# Side-chain swaps in a minibinder against a bacterial phosphoesterase

The target is a bacterial phosphoesterase.

Target sequence: MKVGLISDTHIPEATNSLWPHVFEMFEGVECILHAGDIYDLSIIDALHEIAPTYAARGNGDDGASGRNTQPDDDRLRDSWLLDLNGFKVGLTHYVPMPEMPPNLTVSNWIKRLYPDDQPDVLVYGDTHVEQINHFDGVLCVNPGSPTLPHNLNTQLGTIGFLDLSESKPTASIHQLTETGMMPFDWENSRRPW

Starting binder sequence: MREVIDWLKGLYDYAERDAEEIGNNLLPGAIAERIETRFKMALEEYGGEMTEEERDEFYRVKDERMKRLLEIIEELKRRA

Folding the sequences together gives this model.
């Protein structure tokens, strides 16, 4: 099972639309997860034409930034815990990275979001900076932003993928180019935060 | 709530070293925005346990250290 990851699209404020090849790169995924700051829900409609799409509310989607709160629908919630190929996949916008102990840790935040179940994977956004980390056995993935990247090394934007076909989940980040995408060597470009 | 104030100072100490020693790979101001978000979260999480004096100091540290960080970032941009 391959899952497409996208976040912080900020449409139409960042740009009017996603590049057509973003949609092409998600062809063949079985699900798409959007970690929030969507703004215009037509983006979710467009992604849903490719595969079942679930979205978390971001700061720009929940009324906190002076924008209207987006209504609930089958594809949009504050957070999700999904069962995908036998893995529990959490989807939320904000995670406290960097941590500020004792209370504001990734592990404690997960317990707040999912008090009855621990996810195997947590997909998040907010920072516009792509990251792959592990916290207490949870694979935590931020796909960055395809439209408003904050990493100077990925200025055309990024998307991500989950591979859930093996015994352990894995993730990858791909940076966009003008005509497609290429793998991003995140491991050799790591930032602590 | 001295620990939270000290942790905020530590966050700025790290950000200043990162800016000066490693060369910031993020857009100008991205680190500052992330610290601002962390400050707000820490105030929501811990503010009810702070005395008025601790809260005032927490704001002073944020204001003073943010100004210093932004000046460092601007100076490094001028040298590039």
């Amino acid at each position: 099972m391959k899952v497409g990851l996208i976040s912080d699209t900020h449409i139409p404020e960042a740009t009017n639309s996603l590049w057509p090849h973003v949609f092409e790169m998600f062809e063949g995924v079985e699900c798409i997860l959007h970690a929030g700051d969507i703004y215009d829900l037509s983006i979710i409609d467009a992604l849903h034409e490719i595969a079942p799409t679930y979205a978390a509310r971001g700061n720009g989607d929940d009324g906190a930034s002076g924008r209207n709160t987006q209504p609930d629908d089958d594809r949009l919630r504050d957070s999700w815990l999904l069962d995908l190929n036998g893995f529990k996949v959490g989807l939320t916008h904000y995670v406290p990275m960097p941590e500020m102990p004792p209370n504001l840790t990734v592990s404690n935040w997960i317990k707040r979001l999912y008090p009855d179940d621990q996810p195997d994977v947590l997909v998040y956004g907010d920072t516009h900076v792509e990251q792959i980390n592990h916290f207490d056995g949870v694979l935590c993935v931020n796909p960055g932003s395809p439209t408003l990247p904050h990493n100077l090394n990925t200025q055309l934007g990024t998307i991500g993928f989950l591979d859930l076909s093996e015994s352990k989940p894995t993730a990858s980040i791909h940076q966009l180019t003008e005509t497609g995408m290429m793998p991003f060597d995140w491991e050799n470009s790591r930032r602590p935060w | 709530m001295r620990e939270v104030i000290d942790w905020l100072k530590g966050l700025y100490d790290y950000a200043e070293r990162d800016a000066e020693e490693i060369g910031n790979n993020l857009l100008p101001g991205a680190i500052a925005e992330r610290i601002e978000t962390r400050f707000k979260m820490a105030l929501e999480e811990y503010g009810g346990e702070m005395t008025e004096e601790e809260r005032d100091e927490f704001y002073r540290v944020k204001d003073e250290r943010m100004k210093r960080l932004l000046e460092i970032i601007e100076e490094l941009k001028r040298r590039a």

Every structure described here, like every gain, loss or tie in affinity, was computed rather than measured.

## Asn24 to Trp

The first mutant changed binder Asn24, a loop residue that grazed the target's Leu152 and Arg191, to Trp. Predicted affinity was about the same, so the starting binder remained the best design so far. The indole only brushed Leu152. Elsewhere, binder Tyr14 gained a hydrogen bond to target Arg191 and binder Leu26 met target Asn151, with no net benefit.

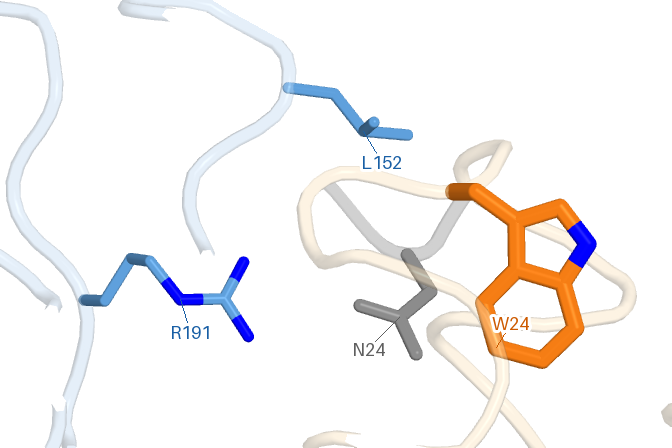
Binder Asn24 to Trp near target Leu152 and Arg191, with the old side chain gray, the new one orange and target residues blue. Throughout, dashed lines are the polar contacts of just the one model drawn; the text counts only contacts that most of the models share.

## Asn24 to Tyr

The same lightly engaged Asn24 became Tyr. Again predicted binding hardly moved, and the swap was dropped. Tyr skimmed target Leu152, while binder Leu26 again met target Asn151. This position probably lay too near the rim to bury either aromatic ring.

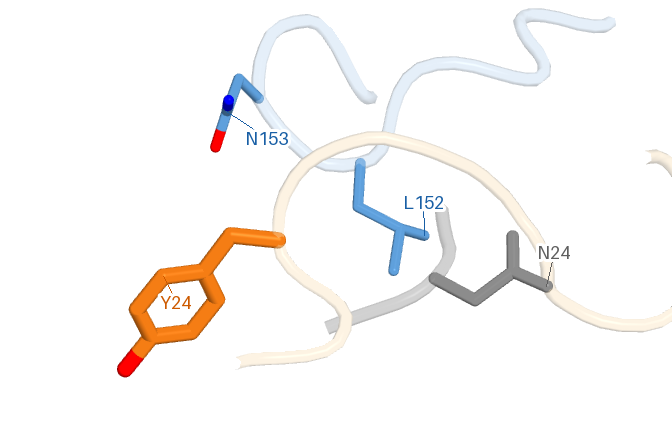
Asn24 to Tyr near target Leu152 and Asn153, with the old binder laid onto the new pose.

## Leu26 to Asp, Leu27 to Glu, Arg34 to Ile and Glu45 to Asp

Four swaps came together in the binder's second helix. Leu26 had rested against target Val129 and Arg191, and Leu27 against His150 and Leu152. Arg34 had contacted target Thr127 and Trp193, while Glu45 had touched Leu104, hydrogen-bonded to Asn103 and formed a salt bridge with Arg112.

The mutant was predicted to bind more weakly and was set aside. It could not be placed reliably on the target. Turning two packed leucines into acids could be costly, but no single swap could be blamed.

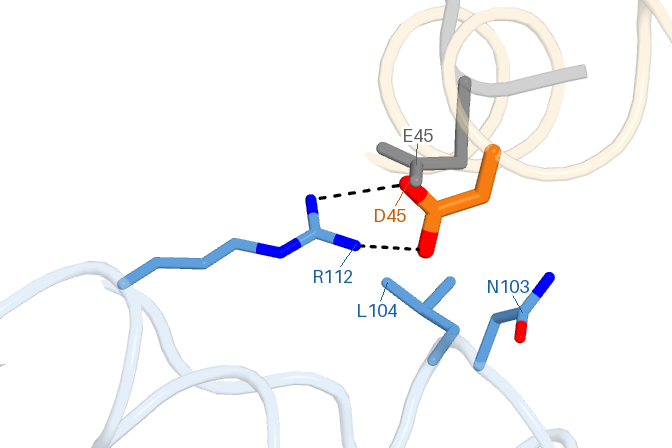
Glu45 to Asp beside target Asn103, Leu104 and Arg112.

## Tyr46 to Ser

Binder Tyr46, in the second helix, was swapped for Ser. It had lain against target Pro102, Asn103 and Leu104 and hydrogen-bonded to the backbone of Met100 and Asn103. Predicted affinity was lower, so Tyr stayed. The binding mode became uncertain. Ser keeps a hydroxyl, but presumably lacked both the reach and the broad face needed for this loop.

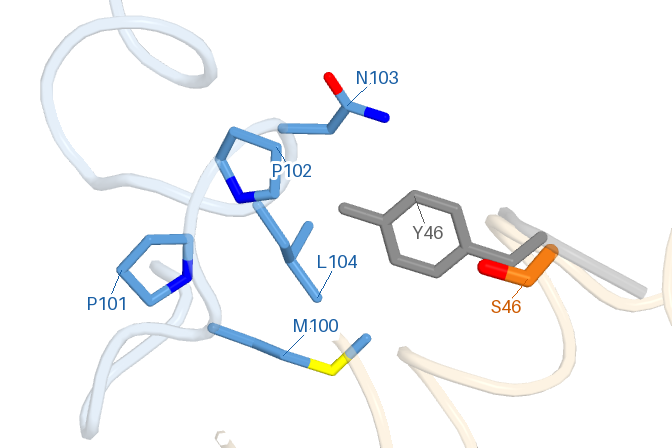
Tyr46 to Ser beside the target stretch from Met100 to Leu104.

## Tyr14 to Phe, Ala15 to Gln, Asn24 to Ser and Ala30 to Phe

In the binder's first helix, Tyr14 had leaned on target Pro192 and Trp193, while Ala15 had no lasting contact. Asn24 had grazed the target from the loop, and Ala30, in the second helix, had sat against target His150. Changing all four gave lower predicted affinity, and none was kept. No dependable complex emerged. Phe may have been too bulky at position 30, though that swap was not tested alone.

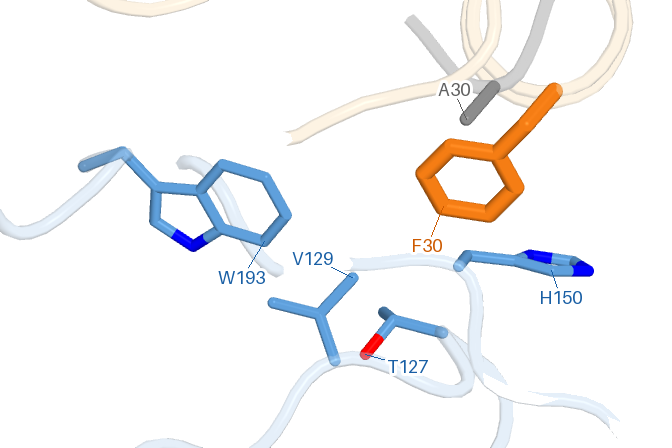
Ala30 to Phe near target Thr127, Val129, His150 and Trp193.

## Pro28 to Gln

Binder Pro28, early in the second helix, had no consistent target contact and was replaced by Gln. This mutant was predicted to bind more tightly and became the best design so far.

Gln28 stayed clear of the target too, but the binder shifted. Its Arg34 gained a hydrogen bond to the backbone of target Thr127, and its Arg38 a salt bridge with target Asp126. Meanwhile, binder Asn25 lost its backbone bond to target Leu152, and binder Leu26 left target Val129 and Arg191. Proline restricts the backbone and lacks an amide hydrogen, so removing it may have let the helix settle differently.

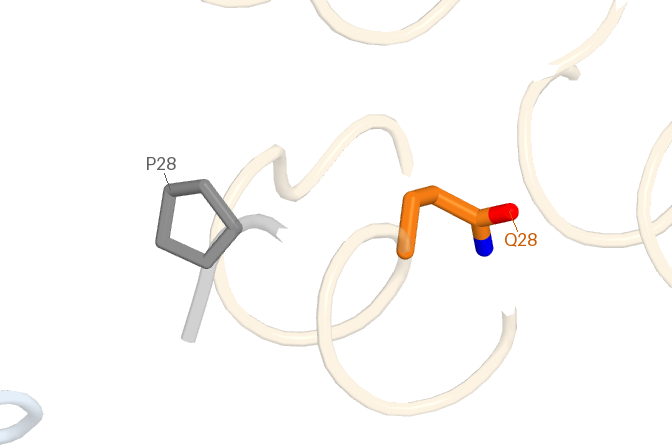
Pro28 to Gln, with the old binder laid onto the new pose and no target residue close enough to draw.

## Glu33 to Arg

With Gln28 in place, the next swap reversed the charge of binder Glu33, a second-helix residue just within reach of target Arg67. Predicted affinity was lower, and Glu was retained. Arg33 found no regular partner, perhaps because a favorable attraction to Arg67 had turned into repulsion.

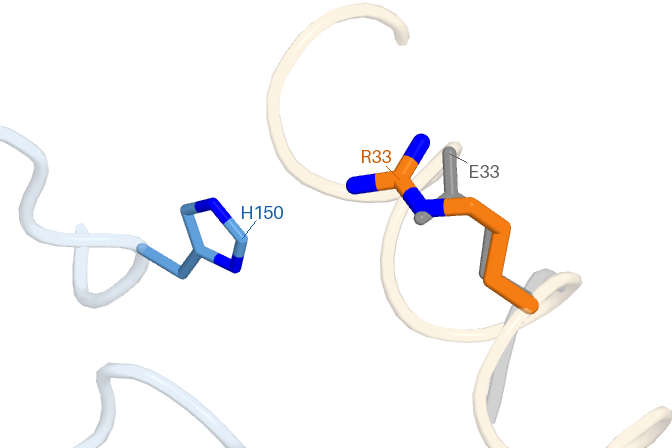
Glu33 to Arg near target His150, with the old binder laid onto the new pose.

## Tyr46 to Met

Binder Tyr46 was swapped for Met. In the best design so far it nestled against target Met100, Pro102, Asn103 and Leu104, hydrogen-bonding to the backbone of all but the proline. The mutant was predicted to bind much more weakly and was discarded.

Met46 touched only Pro102 and Asn103, without those hydrogen bonds, and binder Glu45 also lost its bond to target Asn103. Taken with Ser, this suggested that the site needed both a ring and a far-reaching hydroxyl.

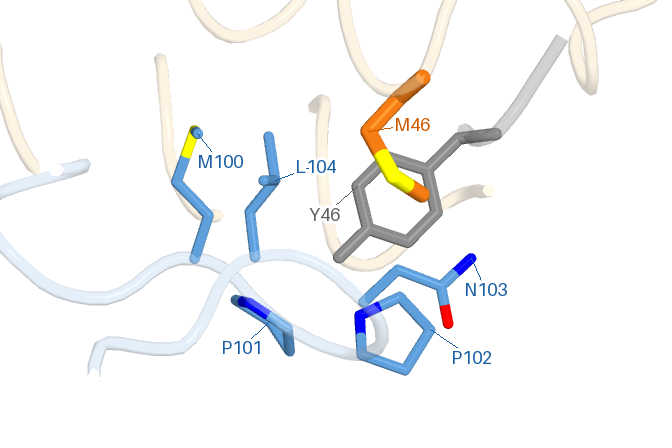
Tyr46 to Met alongside target residues Met100 through Leu104.

## Ile35 to Asp

Binder Ile35, which pressed against target Trp193 from the second helix, became Asp. Predicted affinity was far lower, so the swap went no further. The complex could not be modelled with confidence. A carboxylate is costly to remove from water and probably made a poor substitute for hydrocarbon beside the indole.

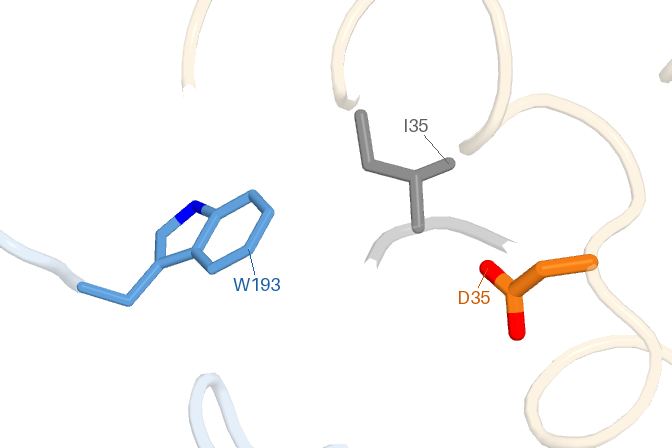
Ile35 to Asp near target Trp193, with the mutant laid onto the earlier design's pose.

## Ala42 to His

Farther along that helix, binder Ala42 made glancing contact with target Leu104 and was changed to His. Much weaker binding was predicted, and Ala stayed. No trustworthy arrangement was found, so crowding by the imidazole was only a plausible explanation. A residue with little contact can still occupy a tight space.

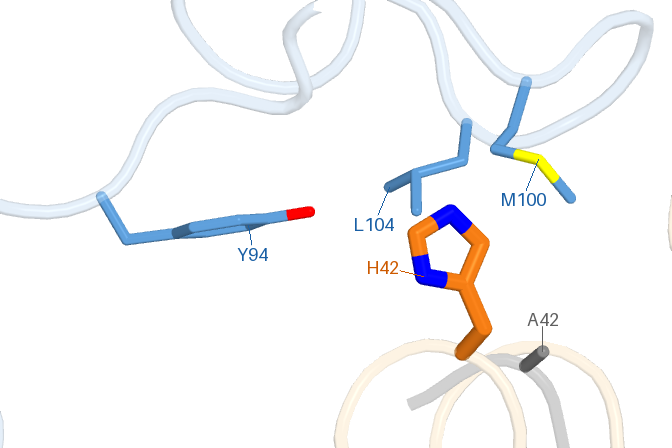
Ala42 to His near target Tyr94, Met100 and Leu104.

## Asp18 to Gln

Binder Asp18, in the first helix, formed a salt bridge with target Arg191 before being swapped for Gln. The mutant had lower predicted affinity and was not kept. Gln18 merely brushed target Val129 and His150, which apparently did not make up for the lost charge pair.

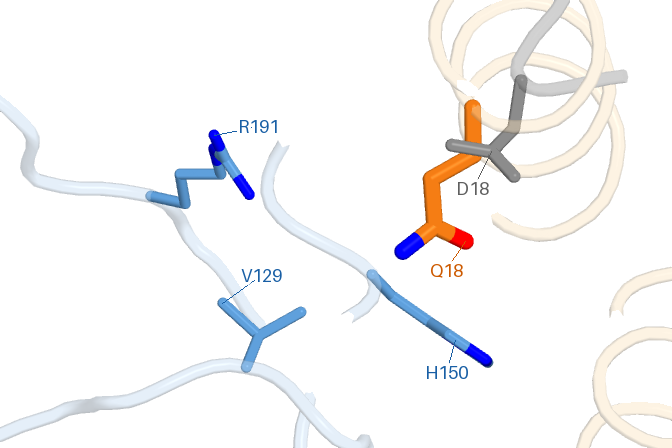
Asp18 to Gln near target Val129, His150 and Arg191.

## Met41 to Lys

Binder Met41 lay against target Tyr94 and Trp109 from the second helix. With Lys in its place, the binder was predicted to bind more weakly, so Met remained. Lys41 kept Tyr94 but lost Trp109. Its charged tip likely suited this aromatic patch less well than an uncharged, hydrophobic side chain.

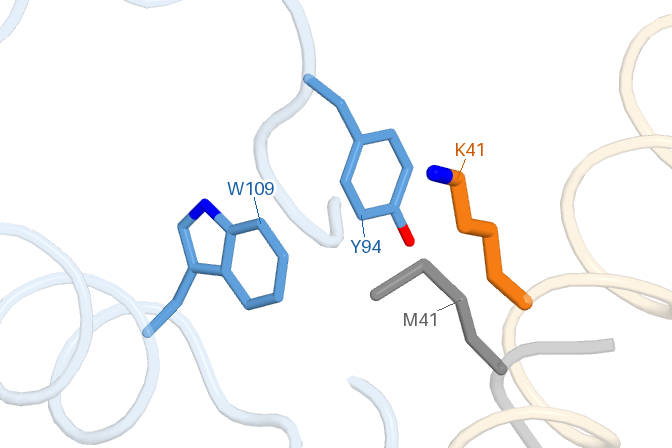
Met41 to Lys beside target Tyr94 and Trp109.

## Glu45 to Leu

Binder Glu45 contacted target Leu104, hydrogen-bonded to Asn103 and paired with Arg112. Swapping it for Leu made predicted affinity much lower, and the mutant was dropped. Its position on the target was unresolved. Leu can form neither a side-chain hydrogen bond nor a salt bridge, which probably explained the loss.

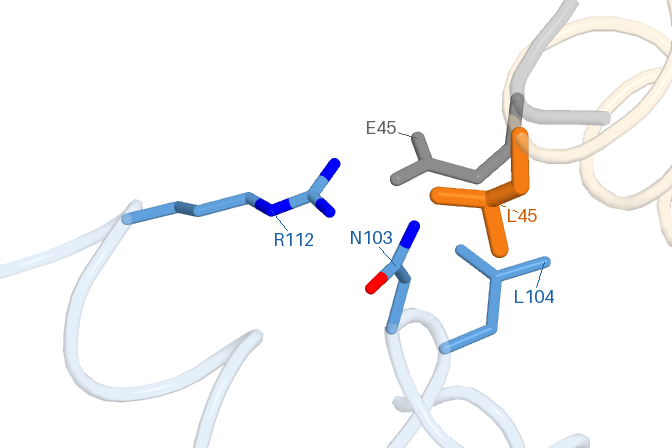
Glu45 to Leu near target Asn103, Leu104 and Arg112, with the mutant laid onto the earlier design's pose.

## Met41 to Trp

Binder Met41, still resting on target Tyr94 and Trp109, was this time swapped for Trp. Predicted affinity was far higher, making this the best design so far.

Trp41 kept both partners and added target Val95, Pro96 and Leu104. Binder Arg38 gained a hydrogen bond to the backbone of target Val95, although binder Tyr46 lost its bond to that of target Leu104. The broad indole seemed to fill a hydrophobic patch that Met had only partly covered, and Lys less still.

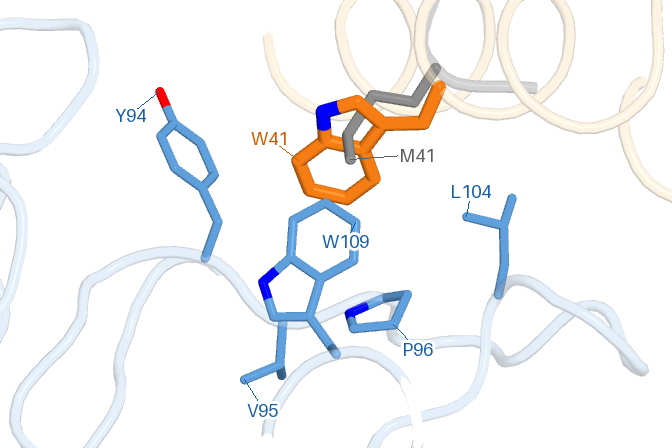
Met41 to Trp among target Tyr94, Val95, Pro96, Leu104 and Trp109.

## Glu45 to Tyr

In the binder carrying Gln28 and Trp41, Glu45 was swapped for Tyr. It had still been engaging target Asn103, Leu104 and Arg112. The mutant was predicted to bind far more weakly, so Glu was kept. As with Leu, no convincing pose was obtained. Tyr can hydrogen-bond, but both replacements lacked a negative charge, pointing to the salt bridge as a likely requirement.

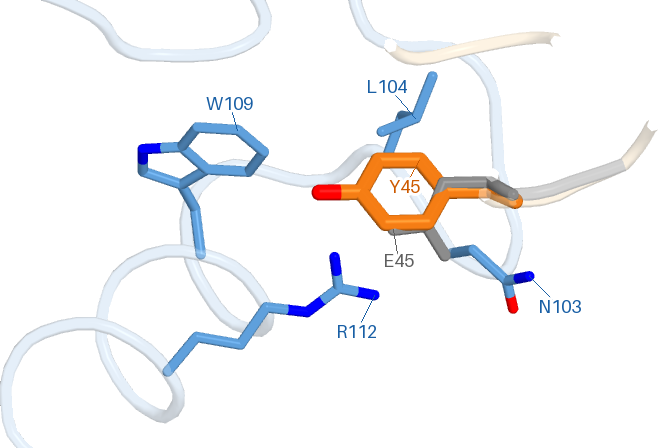
Glu45 to Tyr near target Asn103, Leu104, Trp109 and Arg112, with the mutant laid onto the earlier design's pose.

## Tyr14 to Arg, Asn25 to Tyr, Ile31 to Thr and Glu36 to Ala

Before these four swaps, binder Tyr14 lay against target Pro192 and Trp193. In the binder's second helix, Ile31 touched target His150, while Asn25 and Glu36 had no persistent partners. Predicted affinity was higher, and all four were carried into the best design so far.

Arg14 kept only Trp193, and the other new residues made no sustained target contact. Binder Trp7 gained a hydrogen bond to the backbone of target Pro98, but binder Asp18 lost its contacts with target His150, and binder Glu21 its salt bridge with target Arg191. These changes did not readily explain the gain, and no one swap could be credited.

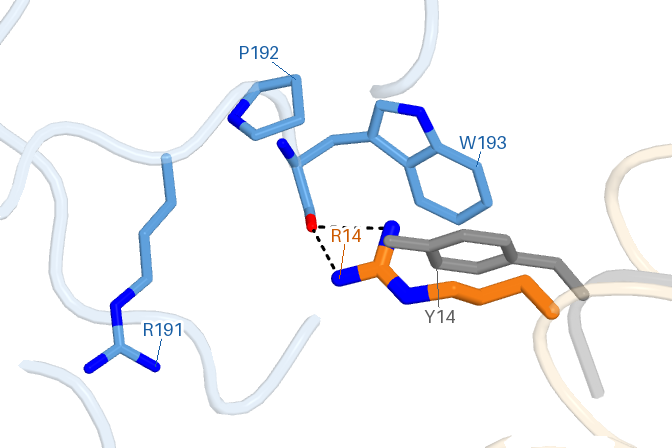
Tyr14 to Arg near target Arg191, Pro192 and Trp193.

## Arg38 to Met

Binder Arg38, midway along the second helix, was replaced by Met. It had formed a salt bridge with target Asp126 and hydrogen bonds to the backbone of Val95 and Met97. Predicted affinity was essentially unchanged, and Arg was retained.

Met38 settled against target Pro96 and Met97, while binder Arg34 moved its hydrogen bond from the backbone of target Asp126 to that of Met97. Hydrophobic contact may have offset the lost polar bonds.

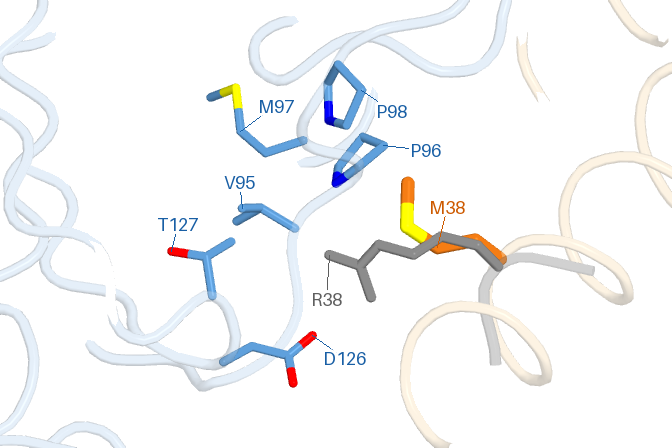
Arg38 to Met near target Val95, Pro96, Met97, Pro98, Asp126 and Thr127.

## The overall best design

The best design combined Pro28 to Gln and Met41 to Trp with Tyr14 to Arg, Asn25 to Tyr, Ile31 to Thr and Glu36 to Ala. Its interface was modelled with confidence, and it was predicted to bind far more tightly than the starting binder.

Final binder sequence: MREVIDWLKGLYDRAERDAEEIGNYLLQGATAERIATRFKWALEEYGGEMTEEERDEFYRVKDERMKRLLEIIEELKRRA

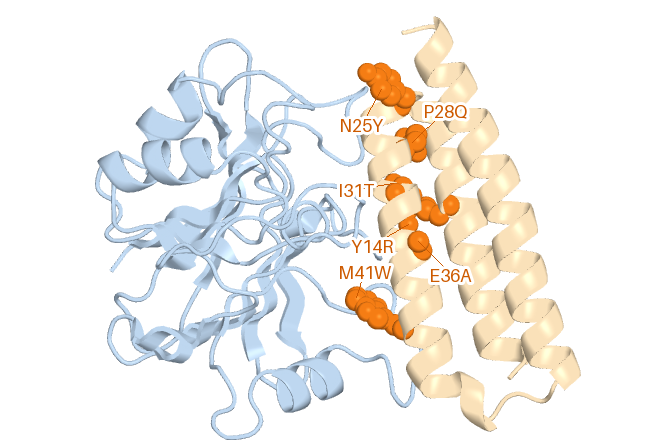
The whole final complex, with the target pale blue, the binder pale orange and side chains that differ from the start as orange spheres.

## What the predictions favored for this target

The clearest preferences lay at the far end of the binder's second helix. Position 41 favored a large aromatic, Trp, against target Tyr94, Val95, Pro96, Leu104 and Trp109. Position 45 favored Glu, paired with target Arg112 and Asn103. Position 46 favored Tyr, bonding to the target backbone from Met100 to Leu104.

Earlier in that helix, the predictions preferred Gln to Pro at 28 and an acid at 33, which finally paired with target Arg67. Position 38 accepted either Arg or Met, while loop position 24 gained nothing from aromatics. In the final model, binder Trp7, Leu11, Leu27 and Arg34 also carried the interface, meeting target Met100, Trp193, His150 and Asp126 respectively, though none was tested alone.

The predictions argued against removing the charge at binder position 45, replacing Tyr46 with Ser or Met, putting a positive charge at 33 or 41, and enlarging Ala42 to His. They also disfavored Asp at 35 and Gln at 18, although neither position held a steady target contact in the final model.